Reading a nanobody interface on a MoaF-like protein

A phenylalanine sits on a beta strand of our target, just past a short loop of glycine, aspartate and asparagine. Its aromatic ring is the landmark of a site built from several strands and the loops between them. The target is a bacterial MoaF-like domain-containing protein, possibly one domain of a longer chain, and the binder is a nanobody of 116 residues. Every structure and binding outcome here is computed, and none is measured.

Target sequence: MPLQAILHTVIFRSRGIEMVAQATSPLDVGQVLEISFQPFTPRMTIHSEWELTVEIVSGDNVGFSDRVEYEAVAIRDNLVLLSWQEHIGSTIVHVLDFHSGEAHTVVTPDEGDVMRLKGCIENK

Starting nanobody: EVQLQASGGGLVQAGGSLRLSCAASRSLFSLPLMGWYRQAPGKQRELVASILNDGSTNYPDSVKGRFAISRDNAENTVYLQMNSLKPEDTAVYYCNTPRAVVDSFWGQGTQVTVSS

The two are predicted to dock like this:
């Protein structure tokens, strides 16, 4: 990673320089992730370094989907912080532990109670 | 009191059309997304149409081109126009509005039966 990219990230929050984001996402284009939270399962399909689609594939809301801009940060090997905001206004934060296979997720609606979820990751 | 009210279901021949209505309270209609789901006996409830407050829509492939969702902001009402109906469309249809993916308000359903 060039020093200039690191320096902008540390010193200044601006469009194009994310505080902890990198030019390259730790997720691969075309990667499909599912997280089983019981009683529902979202599927994330990675389209690029900044876009994914989330779709509910099991539970009460099967077929709900949203194409969103995401940020992903490799905190360390096998540990990724993944976040986005949905068009319904919810902010989604996942801590994905690929070593243990666990996800720890916070869903913050624009209005309403925060939800804290734990689930199992399936990399497809 | 019921805050979401779905109506307009009924019995229709294959190839026919129905229009469903969902009247919402002001507070629920102010949420950014309204949706229609359906549930056939023994199956999971599935999305058939959604509409954002900016008018953008989403449909699964199974109904795309046949179903159209619309909203009337003056009447706090969402509609589902269902055309070219098939027996496979037989289900109870529900309207909803989510605060989050898994935190939704659901109306009572309306039965749609498509005879072959």
């Amino acid at each position: 990673m060039p020093l200039q990219a690191i320096l902008h990230t540390v010193i200044f929050r601006s469009r194009g320089i994310e505080m902890v984001a990198q030019a390259t996402s730790p997720l691969d284009v075309g990667q499909v992730l599912e997280i089983s939270f019981q009683p529902f399962t979202p599927r994330m399909t990675i389209h690029s370094e900044w876009e994914l689609t989330v779709e509910i594939v099991s539970g009460d809301n099967v077929g709900f989907s949203d194409r969103v801009e995401y940020e992903a940060v490799a905190i360390r090997d096998n540990l990724v912080l993944l976040s986005w905001q949905e068009h319904i206004g919810s902010t989604i934060v996942h801590v994905l532990d690929f070593h243990s296979g666990e996800a720890h997720t916070v869903v913050t609606p624009d209005e309403g109670d925060v939800m804290r979820l734990k689930g199992c990751i399936e990399n497809k | 009191e019921v805050q979401l009210q779905a109506s307009g279901g009924g019995l229709v021949q294959a190839g026919g059309s129905l229009r469903l209505s969902c009247a919402a309270s002001r507070s629920l209609f102010s949420l950014p997304l309204m949706g229609w789901y359906r549930q056939a006996p023994g199956k999971q409830r599935e999305l058939v149409a959604s509409i954002l407050n900016d008018g953008s829509t989403n449909y699964p492939d199974s109904v795309k081109g046949r179903f159209a969702i619309s909203r009337d902001n003056a009447e706090n009402t969402v509609y589902l126009q269902m055309n070219s109906l098939k027996p496979e469309d037989t289900a109870v249809y529900y309207c909803n509005t989510p605060r989050a993916v898994v935190d939704s308000f659901w109306g009572q359903g309306t039965q749609v039966t498509v005879s072959s």

Numbering runs sequentially along each chain, with no antibody scheme. The nanobody initially uses all three of its variable loops, or CDRs. Pro32 and Leu33 in CDR1 rest on target Ile88, with Leu33 also reaching the landmark, target Phe64. Leu52 in CDR2 meets target His87, while CDR3 spans the site from target Asn61 to Glu111. In the framework, Leu47 forms a backbone hydrogen bond with target Val62. Each design mutates the nanobody and is compared with the incumbent, the best design so far.

Here is what Arg99Asn and Val102Phe, both in CDR3, do to this binder: they sharply lower predicted affinity. Arg99 had hydrogen-bonded through its backbone to target Ser90 and lain against Glu111 and Gly112, while Val102 touched target Phe40 and Met115. The variant has no reliable pose. A ring may crowd the space around 102, but we cannot separate that from shortening 99. The starting design stays.

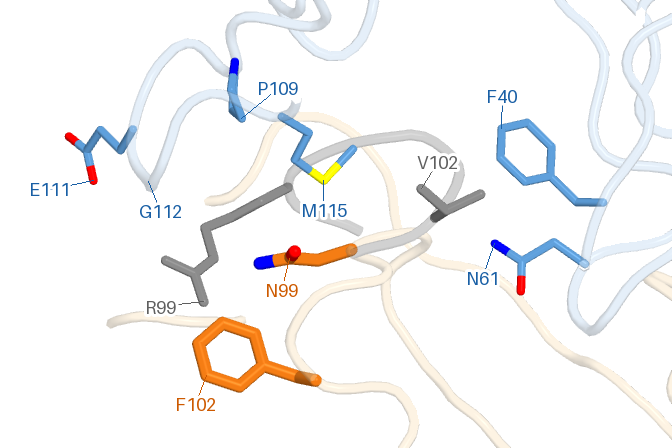
Arg99Asn and Val102Phe laid onto the earlier pose near target Phe40, Glu111, Gly112 and Met115, with old side chains gray, new ones orange and target residues blue. In every panel, a dashed line is a polar contact in that particular model; only those that persist from model to model count as bonds in the text.

Checked in silico, Asn53Arg in CDR2 with Pro98Glu in CDR3 looks like an upgrade. Asn53 had no stable partner, whereas Arg53 forms a salt bridge with target Glu111. Position 98 trades proline's contact with target Ile88 for a hydrogen bond to Asn61. The binder's Arg99 and Val101 lose backbone hydrogen bonds, but its Tyr37 gains a bond to target Asn61 and its Trp106 meets Asp60. Both new side chains find suitable polar partners, so either could contribute. This pair becomes the incumbent.

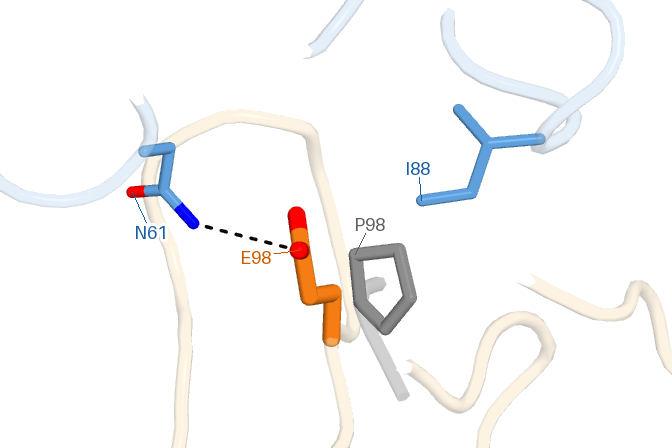
Pro98Glu with target Asn61 and Ile88.

Predicted binding after Phe29Ser in CDR1 and Arg99Phe improves. Position 29 makes no lasting target contact in either form. Phe99 keeps arginine's contact with target Glu111, though not with Gly112, and a flat ring can cover the carbon portion of a glutamate. Elsewhere, binder Arg26 pairs with target Glu111 and Val101 reaches Phe40, while Leu33 leaves target Phe64 and Tyr37 loses its new hydrogen bond. Both mutations are carried forward, sharing the credit.

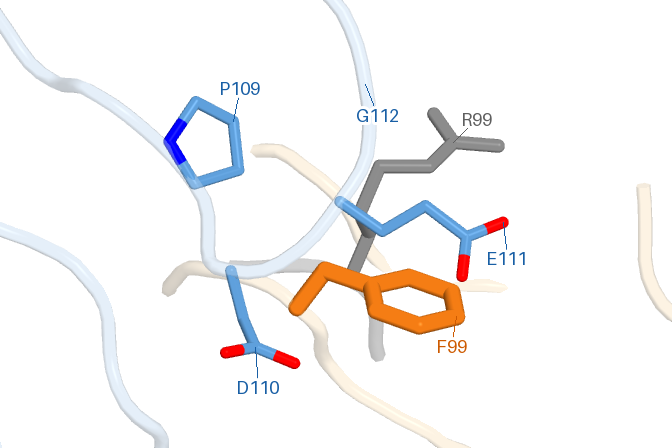
Arg99Phe beside the target's Pro109 to Gly112 loop.

Ala100Gly in CDR3 lowers predicted affinity steeply. The alanine had rested against target Pro109, and with glycine no dependable complex emerges. Removing one methyl group takes away a nonpolar contact and frees the backbone, either of which could unsettle the loop. Ala100 stays.

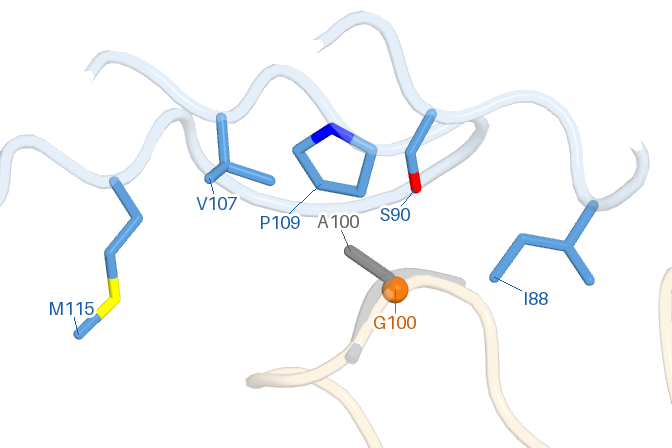
Ala100Gly among target Ile88, Ser90, Val107, Pro109 and Met115.

Modelled together, Glu98Pro and Phe99Trp look like a major downgrade. Glu98 had bonded to target Asn61 and touched Phe64, with Phe99 on target Glu111, and now the pose is uncertain. Proline cannot make that side-chain bond and tryptophan needs more room, but the pair does not tell us which matters. Neither is kept.

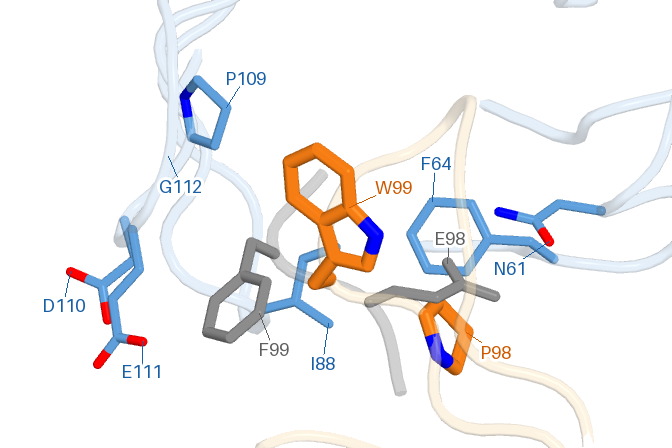
Glu98Pro and Phe99Trp with target Asn61, Phe64 and Glu111.

Computed binding after Arg26Met in CDR1 and Phe99Leu deteriorates greatly. Neutral methionine gives up the salt bridge to target Glu111 and finds no substitute. Leu99 only grazes target Ile88, Ser90 and Pro109, where the ring had lain on Glu111. Binder Leu33 regains target Phe64, but losing two contacts with the same glutamate plausibly outweighs that. The incumbent stands.

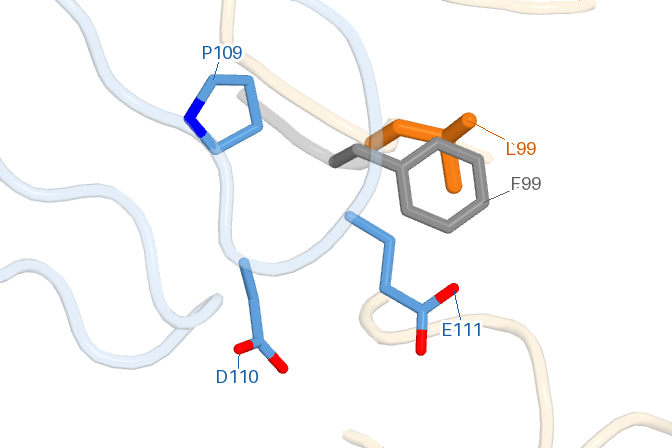
Phe99Leu beside target Pro109, Asp110 and Glu111.

Here is what Leu33Phe in CDR1 does: it raises predicted affinity. The incumbent's leucine touches only target Ile88, whereas the larger phenylalanine reaches both Ile88 and Phe64, probably filling this hydrophobic patch more completely. Binder Pro32 and Phe99 also gain contact with target Asp110, and Arg45 with Asp60, while binder Asp103 leaves target Met115. We adopt this design. In its model, Arg53's salt bridge goes to target Asp110, and Phe99 forms a backbone-to-backbone hydrogen bond with that same residue.

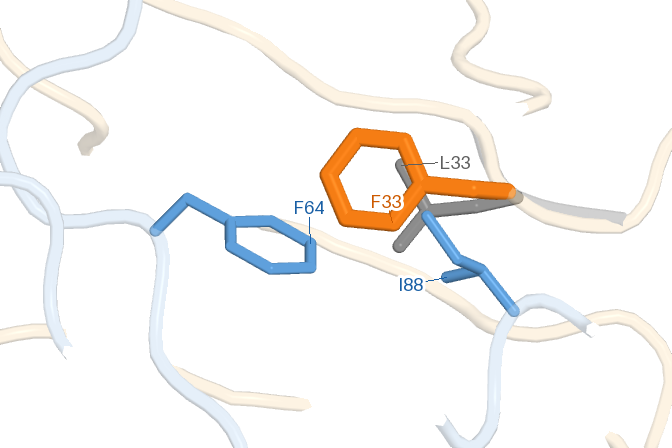
Leu33Phe with target Phe64 and Ile88.

In silico, Phe99Thr looks like a severe downgrade. Threonine merely brushes the target, losing both the backbone bond to Asp110 and the close fit against Asp110 and Glu111. Binder Pro32 and Asp103 also slip off target Asp110 and Pro109, respectively. Threonine could make the same backbone bond in principle, so the ring may be what holds the two loops in register. Phe99 stays.

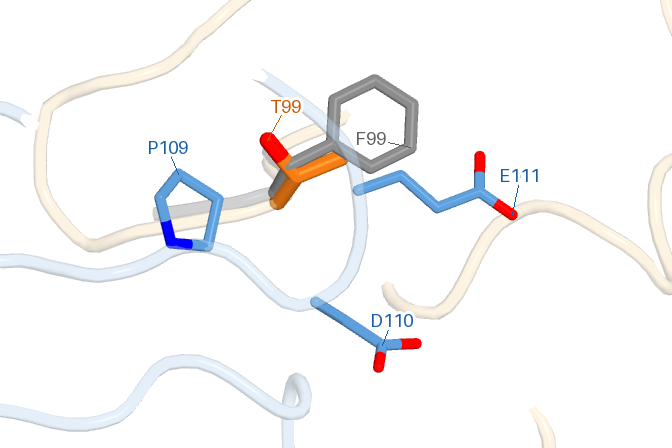
Phe99Thr beside target Pro109, Asp110 and Glu111.

Predicted binding after Phe33His and Arg53Ser falls a long way. No trustworthy pose remains. Histidine puts a smaller, more polar ring where phenylalanine met target Phe64 and Ile88, and serine has neither the reach nor the charge to pair with target Asp110. Either could be costly, and both are discarded.

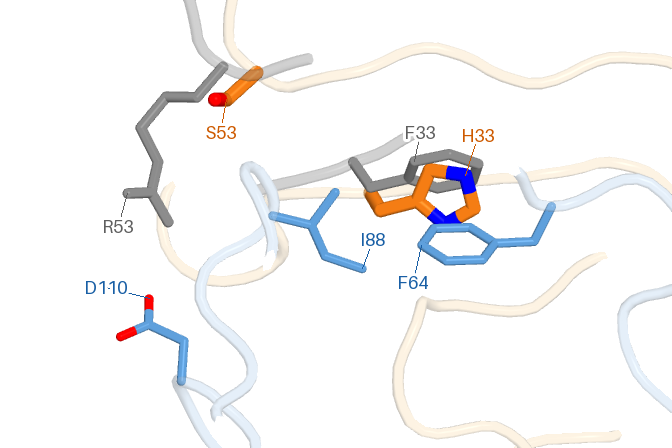
Phe33His and Arg53Ser with target Phe64, Ile88 and Asp110.

Ser104Gly in CDR3 greatly lowers modelled affinity. Ser104 had hydrogen-bonded to target Asn61, and the glycine variant cannot be placed with confidence. The missing hydroxyl is one possible cause, and a floppier CDR3 is another. We retain the serine.

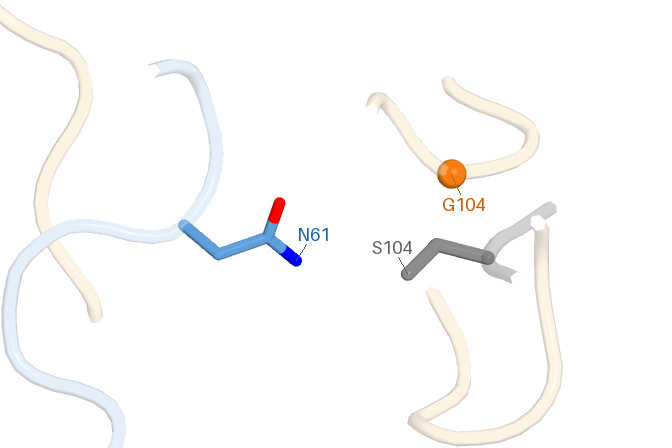
Ser104Gly laid onto the earlier pose beside target Asn61.

Checked computationally, Phe99Asn looks like a downgrade. Asparagine makes only glancing contacts and loses the backbone bond to target Asp110. Binder Pro32 and Arg53 also let go of target Asp110, and binder Asp103 shifts from target Pro109 to Met115. Again a small polar side chain seems unable to stand in for the ring, although the contacts do not explain why it costs less than threonine. The incumbent is unchanged.

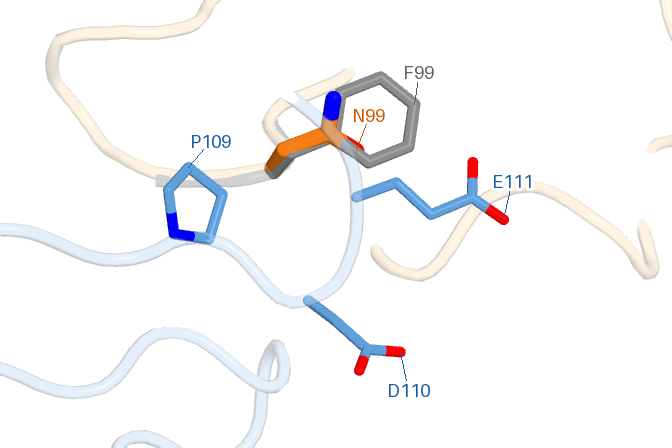
Phe99Asn beside target Pro109, Asp110 and Glu111.

Predicted binding after Pro32Lys and Phe33Tyr, neighbors in CDR1, remains comparable. Tyrosine preserves the ring contacts with target Phe64 and Ile88. Lysine keeps proline's partners, target Ile88 and Asp110, and adds a salt bridge to Asp110, but binder Arg53 loses its own. Binder Leu52 and Asn58 pick up target His87 and Ser65, while Arg45 leaves target Asp60. Gains and losses appear to cancel, so the incumbent stays.

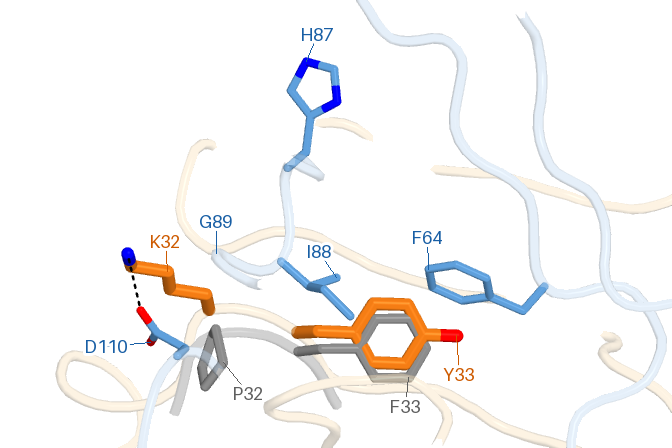
Pro32Lys and Phe33Tyr with target Phe64, Ile88 and Asp110.

Here is what Val102Ile does: it leaves predicted affinity about the same. Isoleucine keeps valine's contacts with target Phe40, Val107 and Met115 and extends to Leu117, while binder Arg45 loses target Asp60. This hydrophobic patch seems to accommodate an extra carbon on a beta-branched side chain without rewarding it. Val102 is retained.

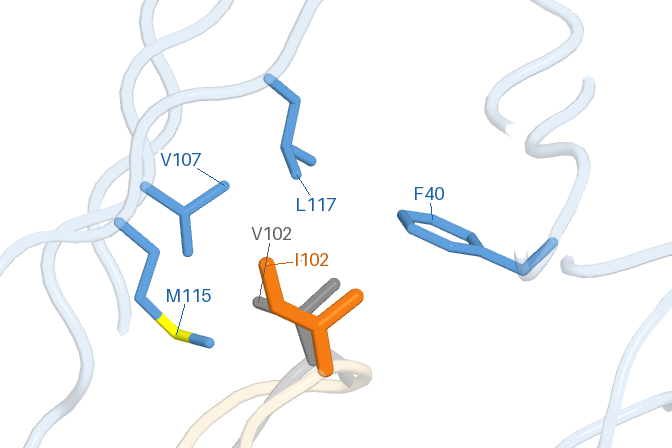
Val102Ile among target Phe40, Val107, Met115 and Leu117.

In silico, Arg53Tyr with Asn96Ile in CDR3 looks like a large downgrade. The model settles on no convincing pose. Tyrosine cannot replace the charge that paired with target Asp110. Asn96 had only skimmed target Asn61, but a bulky branched residue at the base of CDR3 might disturb the loop, so the cause stays open. Neither mutation goes forward.

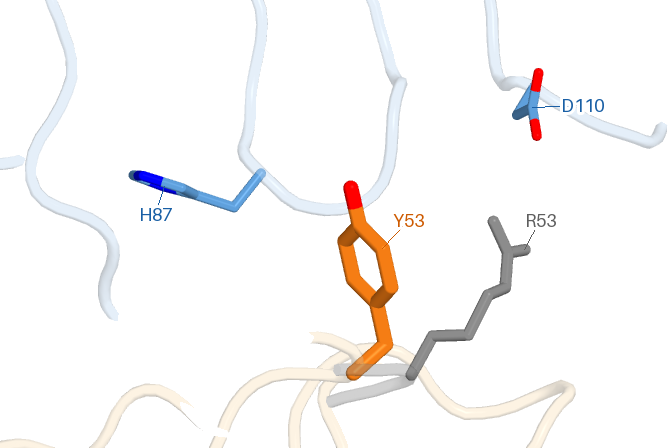
Arg53Tyr with target His87 and Asp110.

Computed binding after Phe99Trp and Val102Leu deteriorates sharply. Phe99's fit against target Asp110 and Glu111 and Val102's against Phe40, Val107 and Met115 give way to an unreliable pose. Both replacements are hydrophobic, but both are larger and differently shaped, suggesting that fit matters in at least one of these places. The incumbent holds.

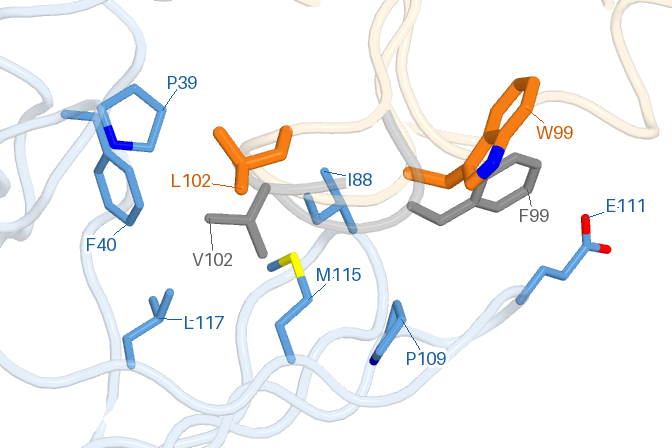
Phe99Trp and Val102Leu with target Phe40, Pro109, Glu111 and Met115.

Pro32Lys with Val102Thr lowers predicted affinity by a wide margin. Lys32 again touches target Ile88 and pairs with Asp110. Thr102 keeps target Phe40 and Met115 but exchanges Val107 for Pro39. Other contacts rearrange, and binder Arg26 loses its salt bridge to target Glu111. Since Lys32 was tolerated alongside Tyr33, suspicion falls on the hydroxyl placed in a nonpolar patch, though threonine is not tested alone. We keep neither.

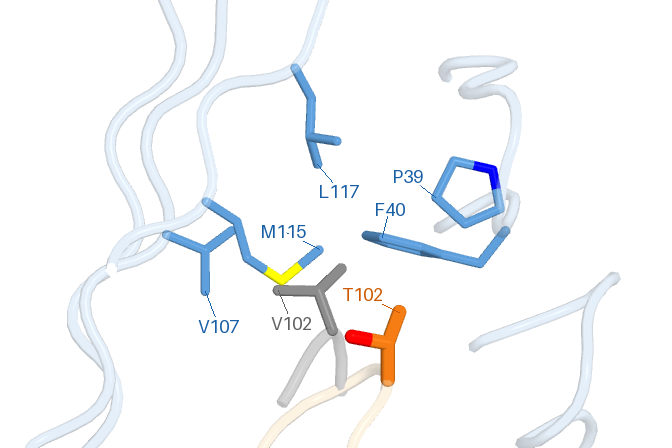
Val102Thr among target Pro39, Phe40, Val107, Met115 and Leu117.

Modelled together, Phe33Val and Phe99Asn look like a steep downgrade. One ring had covered target Phe64 and Ile88, the other Asp110 and Glu111, and without them no credible pose is found. Phe99Asn alone did less damage, which suggests that valine adds to the loss, probably by being too short for its patch. Both rings stay.

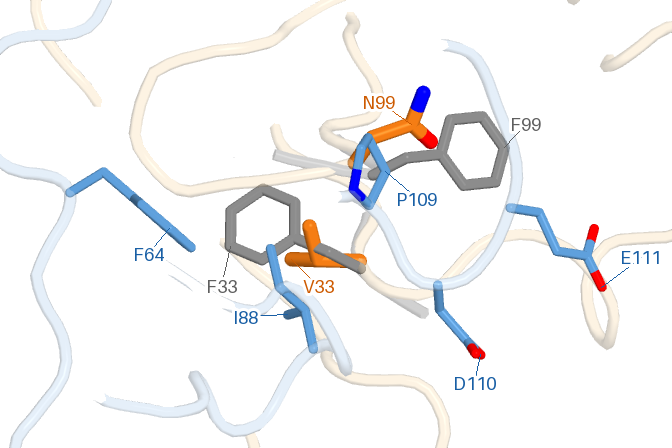
Phe33Val and Phe99Asn with target Phe64, Ile88, Asp110 and Glu111.

Predicted binding after Phe33Val and Asp103Gly in CDR3 drops heavily. The binding arrangement is again uncertain. Besides shrinking the side chain on target Phe64 and Ile88, this design removes the one resting on target Pro109 and may loosen CDR3. We cannot apportion the loss, and the incumbent remains.

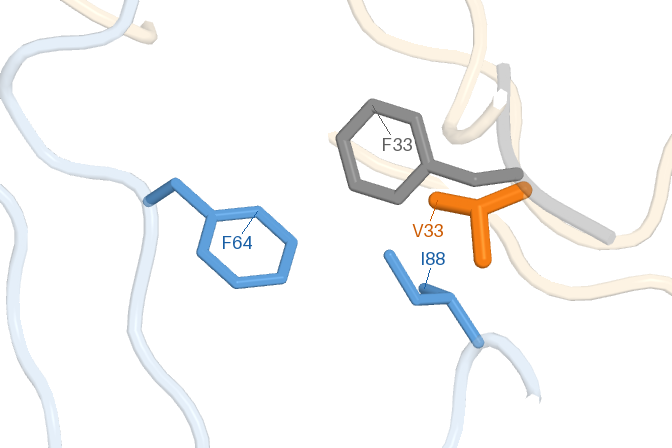
Phe33Val laid onto the earlier pose beside target Phe64 and Ile88.

Asp103Asn leaves expected affinity essentially unchanged. Asparagine keeps the contact with target Pro109 and adds a hydrogen bond to the backbone of Glu111. The two side chains are similar in shape, so the negative charge seems dispensable, and the extra bond brings no clear gain. Asp103 stays.

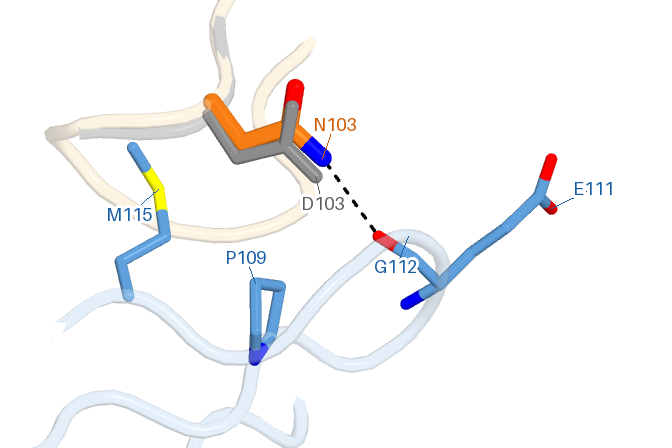
Asp103Asn with target Pro109, Glu111, Gly112 and Met115.

The best design overall is therefore the one that introduced Leu33Phe, which also carries Phe29Ser, Asn53Arg, Pro98Glu and Arg99Phe. It is predicted to bind far better than the starting nanobody, with a confidently modelled interface.

Final nanobody: EVQLQASGGGLVQAGGSLRLSCAASRSLSSLPFMGWYRQAPGKQRELVASILRDGSTNYPDSVKGRFAISRDNAENTVYLQMNSLKPEDTAVYYCNTEFAVVDSFWGQGTQVTVSS

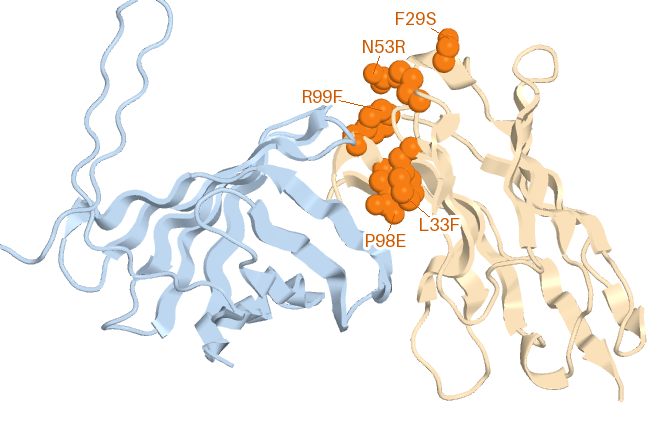
The whole final complex, with the target pale blue, the binder pale orange and side chains that differ from the start as orange spheres.

What does this target want? On its hydrophobic surface, the predictions favor an aromatic ring at binder position 33 against target Phe64 and Ile88: phenylalanine, or perhaps tyrosine. They favor valine or isoleucine at 102 against target Phe40, Val107 and Met115. Between these, binder Val101 touches both target phenylalanines and is never varied.

At the target's Pro109 to Glu111 loop, the predictions favor alanine at binder position 100, phenylalanine at 99, and aspartate or asparagine at 103. Positive charges from binder Arg26 and Arg53 complement target Glu111 and Asp110, though neither is tested alone. Across the site, binder Glu98 and Ser104 supply hydrogen bonds to target Asn61, beside the framework's backbone bond to target Val62.

The predictions argue most directly against glycine at binder positions 100 and 104 and small polar residues at 99. Paired mutations add less certain warnings against leucine or tryptophan at 99, valine or histidine at 33, phenylalanine, leucine or threonine at 102, and neutral replacements for Arg26 or Arg53.